# Designing a minibinder against an OmpR-family response regulator

The target is an OmpR-family DNA-binding response regulator from Thiotrichaceae.

Target sequence: MLVLLIEDHRLLAETLIDYLNSDGIEVDYAATGLQGLGLATHNTYDALILDINLPDLDGFSVCQRLRQQYGLDLPVLMLTARDELTDRLQGFAQGADDYLVKPFANQELVARLQALVKRNRGQVVHKRISLGDLSLDTKTQQVWRAGQEVIVSPTAFKILRILMREAPAIVSREALQNEVWGKDIPDTDALRSHLYNLRKALNQPDQPELIHTIKGVGIKLTS

Starting binder sequence: GIEELKAEIRRLLDELERVYEANGMTPRQADQVRRYRELFRTQDFDSMQLLQFIVILERLIEENQ

In silico complex, binder last:
Amino acid sequence: MLVLLIEDHRLLAETLIDYLNSDGIEVDYAATGLQGLGLATHNTYDALILDINLPDLDGFSVCQRLRQQYGLDLPVLMLTARDELTDRLQGFAQGADDYLVKPFANQELVARLQALVKRNRGQVVHKRISLGDLSLDTKTQQVWRAGQEVIVSPTAFKILRILMREAPAIVSREALQNEVWGKDIPDTDALRSHLYNLRKALNQPDQPELIHTIKGVGIKLTS
Amino acid sequence: GIEELKAEIRRLLDELERVYEANGMTPRQADQVRRYRELFRTQDFDSMQLLQFIVILERLIEENQ
């Protein structure tokens, strides 16, 4: 079992790693939320141990990005202080699976971690990405807007996924073309045609436009 | 307070080292105690972090007696 630990406090991190390793659990370590997101998106982990209090992003923001921006549904065990009990409801909305309140026994950490991994292995894993009322499923390539399914081409789906991942940042046309087509980039008419069809498919009566062209700069999605 | 929790941690680190020595301290255990003392000396702590470390130390002592 390989887990990712995101914890900025070095002594706590060292004690947890020592215990997990002695129990046969391999651990990758990140001291910041952004470092942890980098590891989680480039590697495969059985679970994530996530401290809510981090120096750059809070743990709720890390969990939200994992679920919504990257479509990762790996089990997340949050570590929380007792006086943050009301934050449990917010964490469930952001996609946390379980909580462990400090101070905790290391045996309790391992037991909860193992329970989460066992439950996840017994379920079909769906990668869902959401931003406002827009959602997509990376496994089925389905798209919904305001609960209504939207039919898009496989290419339009890739474009939408990239724009949702980077939102609200502007993605250059070059970056979008490179990720969608790699070395086989068609002319600029292909991207323009797919964006037109994607906008048309997402457009709902009386709702704001989600995809914006910034002339000379790129494309962005806002919710 | 914070200073009482720190004093307890110093006592527990001393006790952990004594328990390890009594049982024939391994190089791994010696490295662990060294790392914990260094990190404890050089980092800032809030009360919850100190309490968590106390729980960990008490458990280590118990498991090695």

All structures and effects on binding described here are computer predictions, not laboratory measurements.

## The binder's loop and its flanking helices

What happens if the binder's loop takes the swaps D44E and F45S? D44 makes a backbone hydrogen bond to the target's H9, and F45 rests against the target's H9 and L11.

Prediction: Computed binding goes up, and this mutant becomes the parent sequence, on which further swaps are made. E44 only grazes H9, but S45 hydrogen-bonds to it, as does the binder's Q49. Binder Q43 gains contact with H9 and a hydrogen bond to the target's R10 backbone. A small polar residue may let the loop settle closer, though neither swap is tested alone.

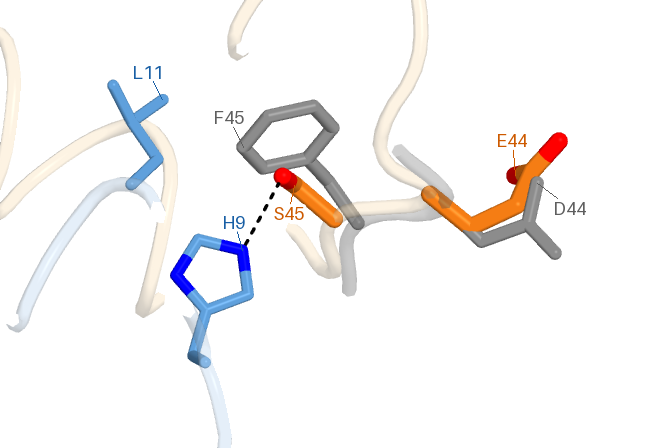
D44E and F45S near target H9 and L11, with old side chains gray, new ones orange and target residues blue. Dashes in these pictures mark polar contacts in a single prediction; the description keeps to bonds found in a majority of the models.

What about Y36S with L39M, in the binder's second helix? Y36 lies against the target's E14, T15 and D18 and hydrogen-bonds to D18, while L39 touches the target's R10, L11 and E14.

Prediction: This is a far poorer predicted binder, with no reliable placement on the target. Serine probably cannot fill the space the tyrosine ring leaves, although the methionine may share the blame.

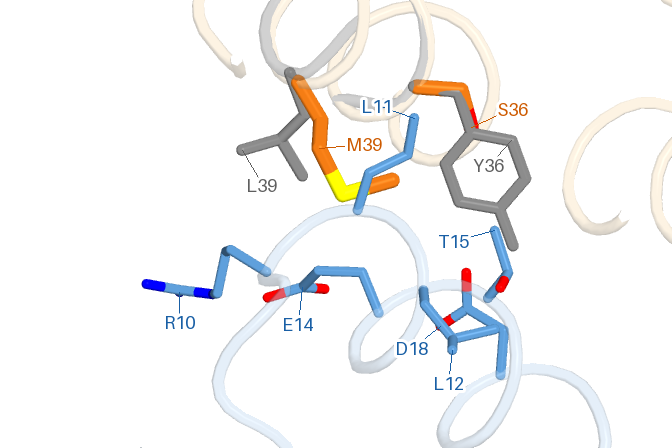
Y36S and L39M overlaid on the parent's pose, with target R10, L11, E14, T15 and D18.

How does Q49F fare in the third helix? The binder's Q49 both touches the target's H9 and hydrogen-bonds to it.

Prediction: The swap is expected to hurt. F49 keeps contact with H9 and reaches the target's L12, but its ring cannot make the hydrogen bond. The added hydrophobic contact apparently does not pay for putting a bulky, nonpolar group here.

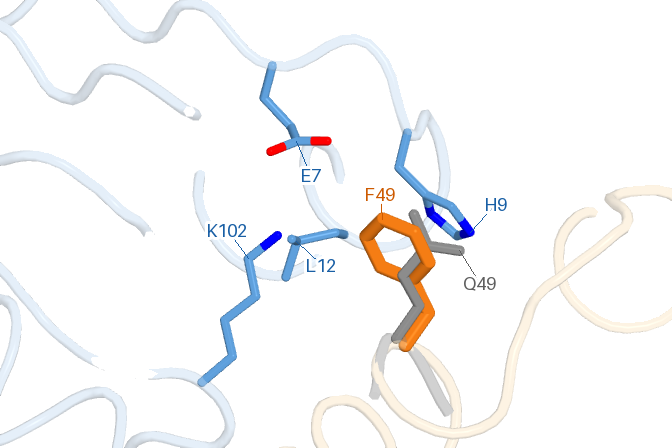
Q49F among target E7, H9, L12 and K102.

Suppose the only swap is Y36Q, replacing the ring that spans the target's E14, T15 and D18. What follows?

Prediction: Computed binding goes down sharply, and no dependable complex emerges. Glutamine can donate a hydrogen bond, as tyrosine does to D18, so polarity alone seems insufficient. The ring's reach and broad, rigid surface probably matter.

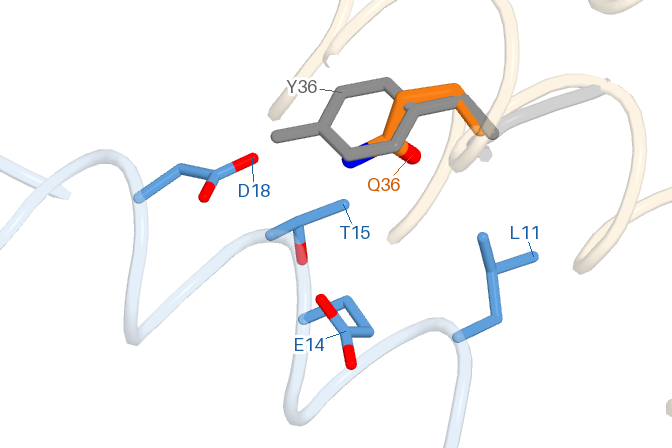
Y36Q overlaid on the parent's pose, beside target L11, E14, T15 and D18.

What does Q43E do in the loop? The binder's Q43 sits against the target's H9 and R10 and hydrogen-bonds to the backbone of R10 and L11.

Prediction: The swap is predicted to be harmless but brings no clear gain, so the parent sequence stays. E43 retains only the packing against R10, and the binder's Q49 loses its hydrogen bond to H9. Attraction between glutamate and the nearby arginine may offset those losses.

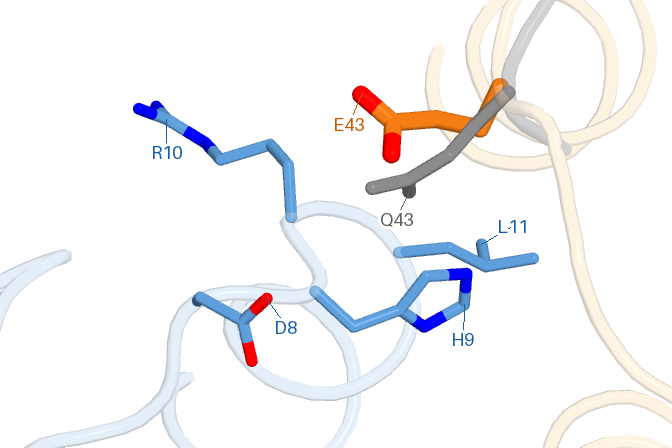
Q43E beside target D8, H9, R10 and L11.

## Around the target's P103 and D18

What comes of pairing M48E with Q52Y in the third helix? M48 leans on the target's K102. Q52 fits against the target's L12, P103 and F104 and hydrogen-bonds to the F104 backbone.

Prediction: The pair is predicted to diminish binding greatly, leaving the binder's position uncertain. Glutamate might seem a natural partner for K102, but tyrosine may be too large to reproduce glutamine's fit against the backbone. The two effects cannot be separated.

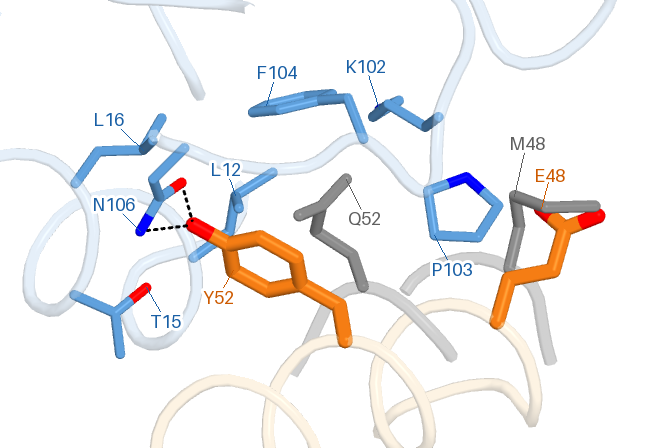
M48E and Q52Y with target L12, K102, P103 and F104.

And if Y36F is combined with E63M? The binder's Y36 offers its hydroxyl to the target's D18, while E63, near the end of the third helix, just brushes the target's Y19.

Prediction: These swaps are expected to hurt badly, and no trustworthy bound arrangement appears. Phenylalanine keeps the ring but lacks the hydroxyl, which suggests that the bond to D18 matters. E63M could also contribute.

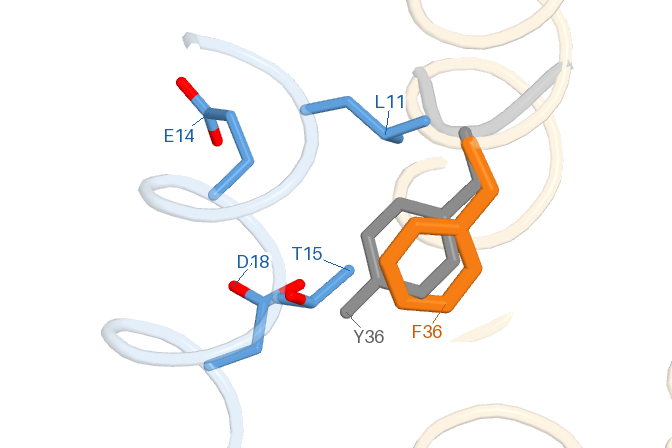
Y36F overlaid on the parent's pose, near target L11, E14, T15 and D18.

How about L51A with Q52R? Both original residues touch the target's P103, and Q52 also contacts the target's L12 and bonds to its F104 backbone.

Prediction: The mutant is a much poorer predicted binder and cannot be placed with confidence. Alanine offers the proline less surface, and arginine brings a long, charged side chain to a largely hydrophobic patch. Both mutants that replace Q52 suffer, hinting at its importance without isolating it.

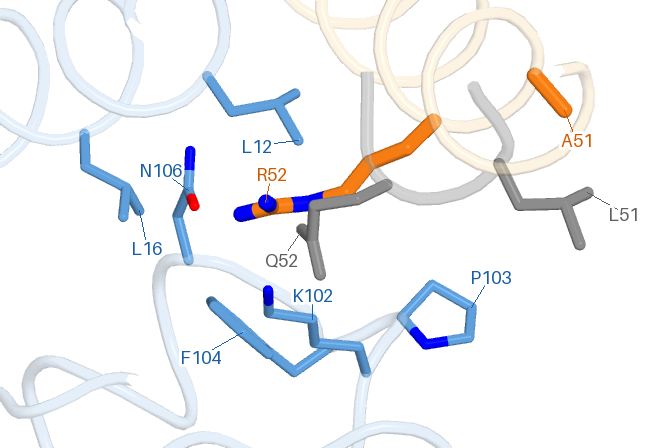
L51A and Q52R near target L12, K102, P103 and F104.

What if Q43E returns, now alongside Q32M? In the second helix, Q32 makes only glancing contact with the target's D18, while Q43 holds the backbone of the target's R10 and L11.

Prediction: The combination is predicted to boost binding and becomes the parent sequence. M32 packs against D18. E43 keeps the backbone bonds and adds a hydrogen bond to the target's H9, while the binder's Q49 loses its own. Since Q43E alone is neutral, the gain likely comes from methionine's fuller packing, either by itself or in concert with E43.

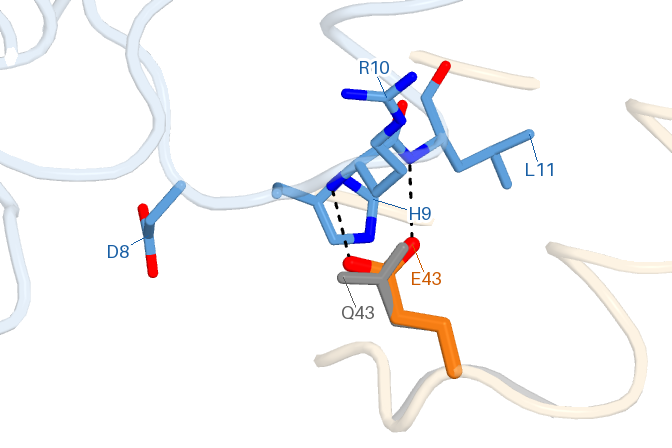
Q43E with target D8, H9, R10 and L11.

## Along the binder's second and third helices

What do R35Y and L39I do together? The binder's R35 forms salt bridges with the target's E14 and D18, and L39 nestles among the target's R10, L11 and E14.

Prediction: Computed binding goes down steeply, and the binder docks differently. Y35 now meets the target's R82 and I151, and I39 its P103, S153 and P154. Losing the positive charge plausibly releases the helix from the acidic patch, though isoleucine's different branching may also fit poorly.

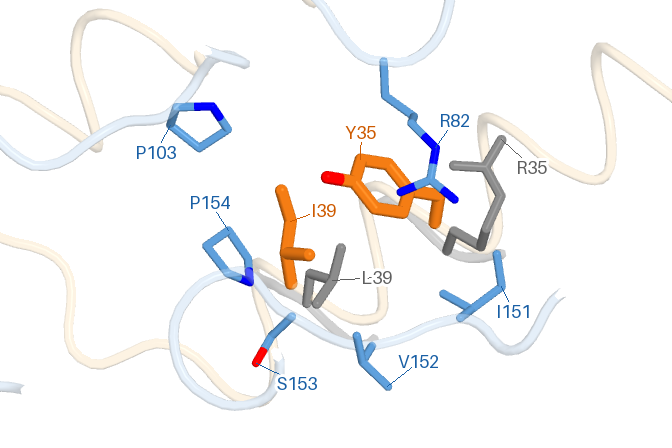
R35Y and L39I, with the parent overlaid on the mutant's pose, near target R82, P103, I151, S153 and P154.

At the end of the third helix, what is the effect of R59M with E63H? R59 lightly touches the target's Q107, and E63 hydrogen-bonds to it.

Prediction: The pair is predicted to be very harmful. M59 shifts to the target's A105 and N106, H63 finds no lasting partner, and the binder's M48 loses contact with the target's P103. Polar contact with Q107 may help keep this whole helix seated.

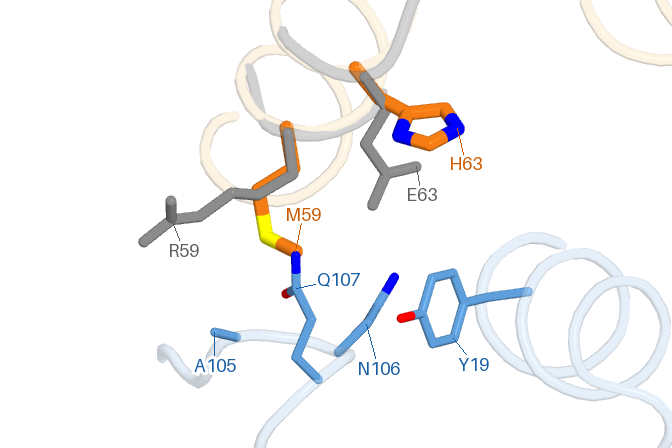
R59M and E63H with target Y19, A105, N106 and Q107.

What would you expect of L39K alone? The leucine touches a mixed trio on the target: basic R10, hydrophobic L11 and acidic E14.

Prediction: Lysine is expected to hurt a great deal. It touches the same trio and even forms a salt bridge with E14, but the binder's Y36 loses contact with E14, and its E43 loses the hydrogen bond to the target's H9. The new charge pair seems to cost more in disturbed neighbors than it returns.

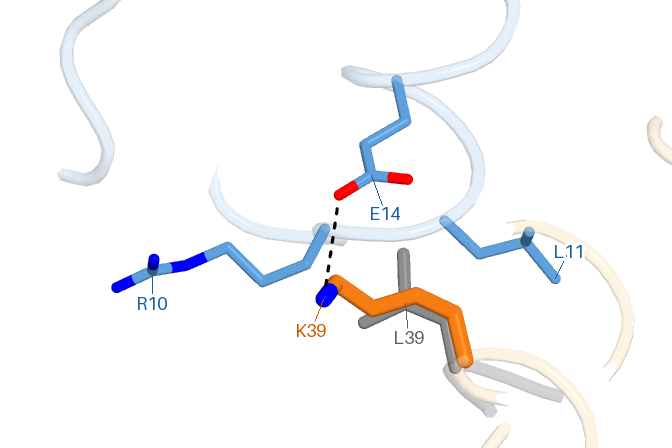
L39K against target R10, L11 and E14.

How does the binder respond to R28M with E44R? R28, in the second helix, hydrogen-bonds to the backbone of the target's D18, while E44 in the loop skims the target's H9.

Prediction: This mutant is a far poorer predicted binder, with no well-defined docking. Methionine cannot replace arginine's hydrogen bond, and R44 might be repelled by the target's R10. Either swap could be responsible.

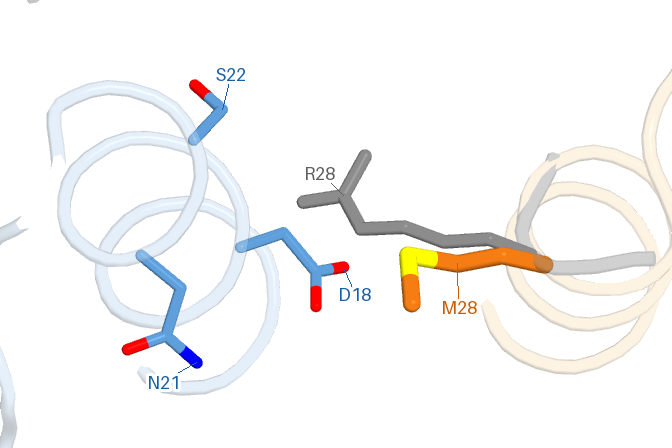
R28M overlaid on the parent's pose, near target D18, N21 and S22.

What about M32H, where the binder's methionine lies against the target's D18?

Prediction: The swap is predicted to diminish binding severely. H32 still touches D18 and adds a hydrogen bond to it, and the binder's E63 gains one to the target's Y19. However, binder Y36 loses contact with target E14. A rigid ring may crowd that tyrosine, but the contacts do not fully explain so large a drop.

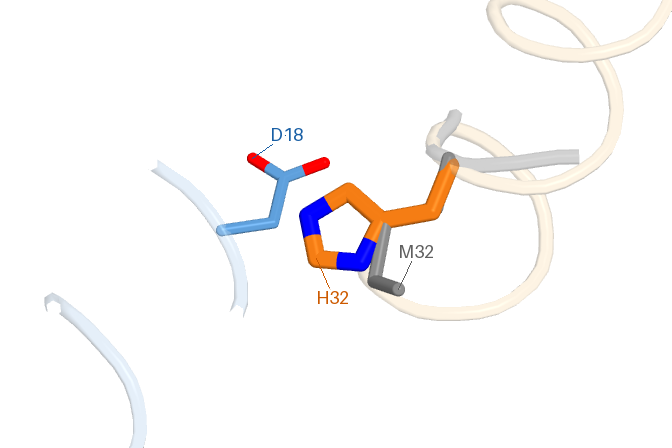
M32H beside target D18.

## The loop's surroundings and the first helix

What results from E43D with L51T? The binder's E43 hydrogen-bonds to the target's H9 and the backbone of R10 and L11. L51, in this parent sequence, scarcely reaches the target's P103.

Prediction: Computed binding goes down by a wide margin. T51 does pack against P103, and the binder's F40 against L11, but D43 keeps only a faint touch on L11. Aspartate has glutamate's charge and is one carbon shorter, so insufficient reach is the likeliest explanation, though it is not tested alone.

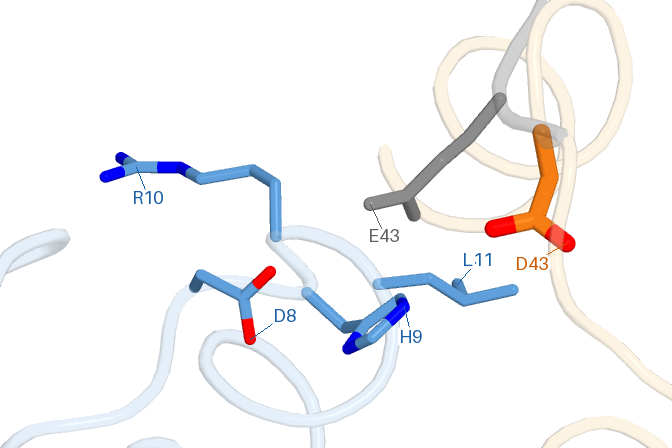
E43D near target D8, H9, R10 and L11.

What happens with L5K, in the binder's first helix, where the leucine has no consistent contact with the target?

Prediction: The swap is predicted to be helpful and joins the parent sequence. K5 has no consistent target contact either, although the binder's L51 now rests on the target's P103. The contacts leave the gain largely unexplained; an indirect adjustment of the helices is one possibility.

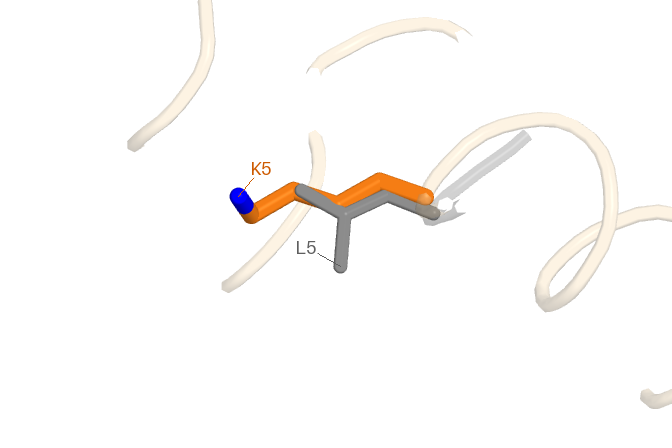
L5K, with no target residue close enough to be drawn.

How does M48S fare, given that the binder's methionine lies across the target's K102 and P103?

Prediction: Serine makes this a poorer predicted binder. S48 only brushes the target's A81 and K102. It is probably too short to cover the proline ring and the lysine's hydrocarbon stem as methionine does.

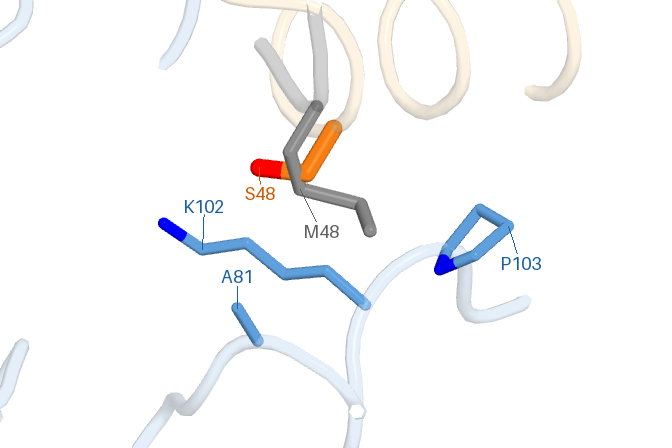
M48S with target A81, K102 and P103.

What of F40I together with Q49R? The binder's F40 has marginal contact with the target's L11, and Q49 sits against the target's H9.

Prediction: The pair is predicted to be strongly harmful, and no convincing complex forms. Arginine may be too large beside H9, or F40 may support the binder's own fold, but neither idea can be confirmed here.

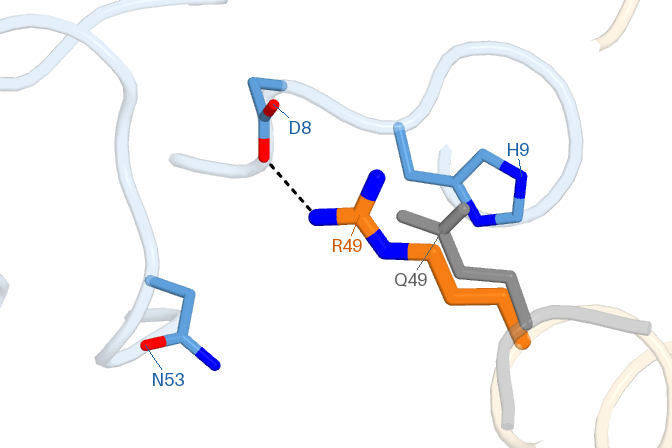
Q49R near target D8, H9 and N53.

## The whole interface

The best design carries L5K, Q32M, Q43E, D44E and F45S. It is a far better predicted binder than the starting sequence, and its interface is modelled with confidence.

Final binder sequence: GIEEKKAEIRRLLDELERVYEANGMTPRQADMVRRYRELFRTEESDSMQLLQFIVILERLIEENQ

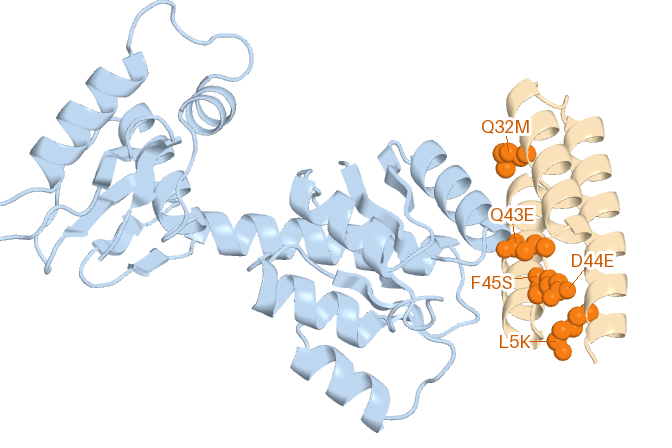
The final complex, with the target pale blue, the binder pale orange and side chains that differ from the start as orange spheres.

Along the target's R10 to D18, the predictions favor a binder helix offering arginine at 35 for the two acids, tyrosine at 36 for packing and hydrogen bonding, and nonpolar M32 and L39 on either side. Binder R28 adds a backbone hydrogen bond. In the loop, they favor a glutamate or glutamine at 43, long enough to reach the target's R10 and L11 backbone, and the E44 and S45 pair beside its H9.

On the third helix, they favor hydrophobic M48, L51 and V55 around the target's P103, Q52 at its F104 backbone, Q49 at its H9, and polar R59 and E63 near its Q107. Binder F53 and I56 cover the target's T15, though like V55 they are never varied. Away from the interface, lysine is preferred to leucine at binder position 5.

The predictions argue against replacing binder Y36, shortening M48 or putting phenylalanine at 49. Paired swaps also warn, less directly, against shortening residue 43, removing the charge at 35 or enlarging residue 52. Finally, a new polar bond is no guarantee: binder K39 and H32 each make one, yet both disturb Y36's packing and sharply lower computed binding.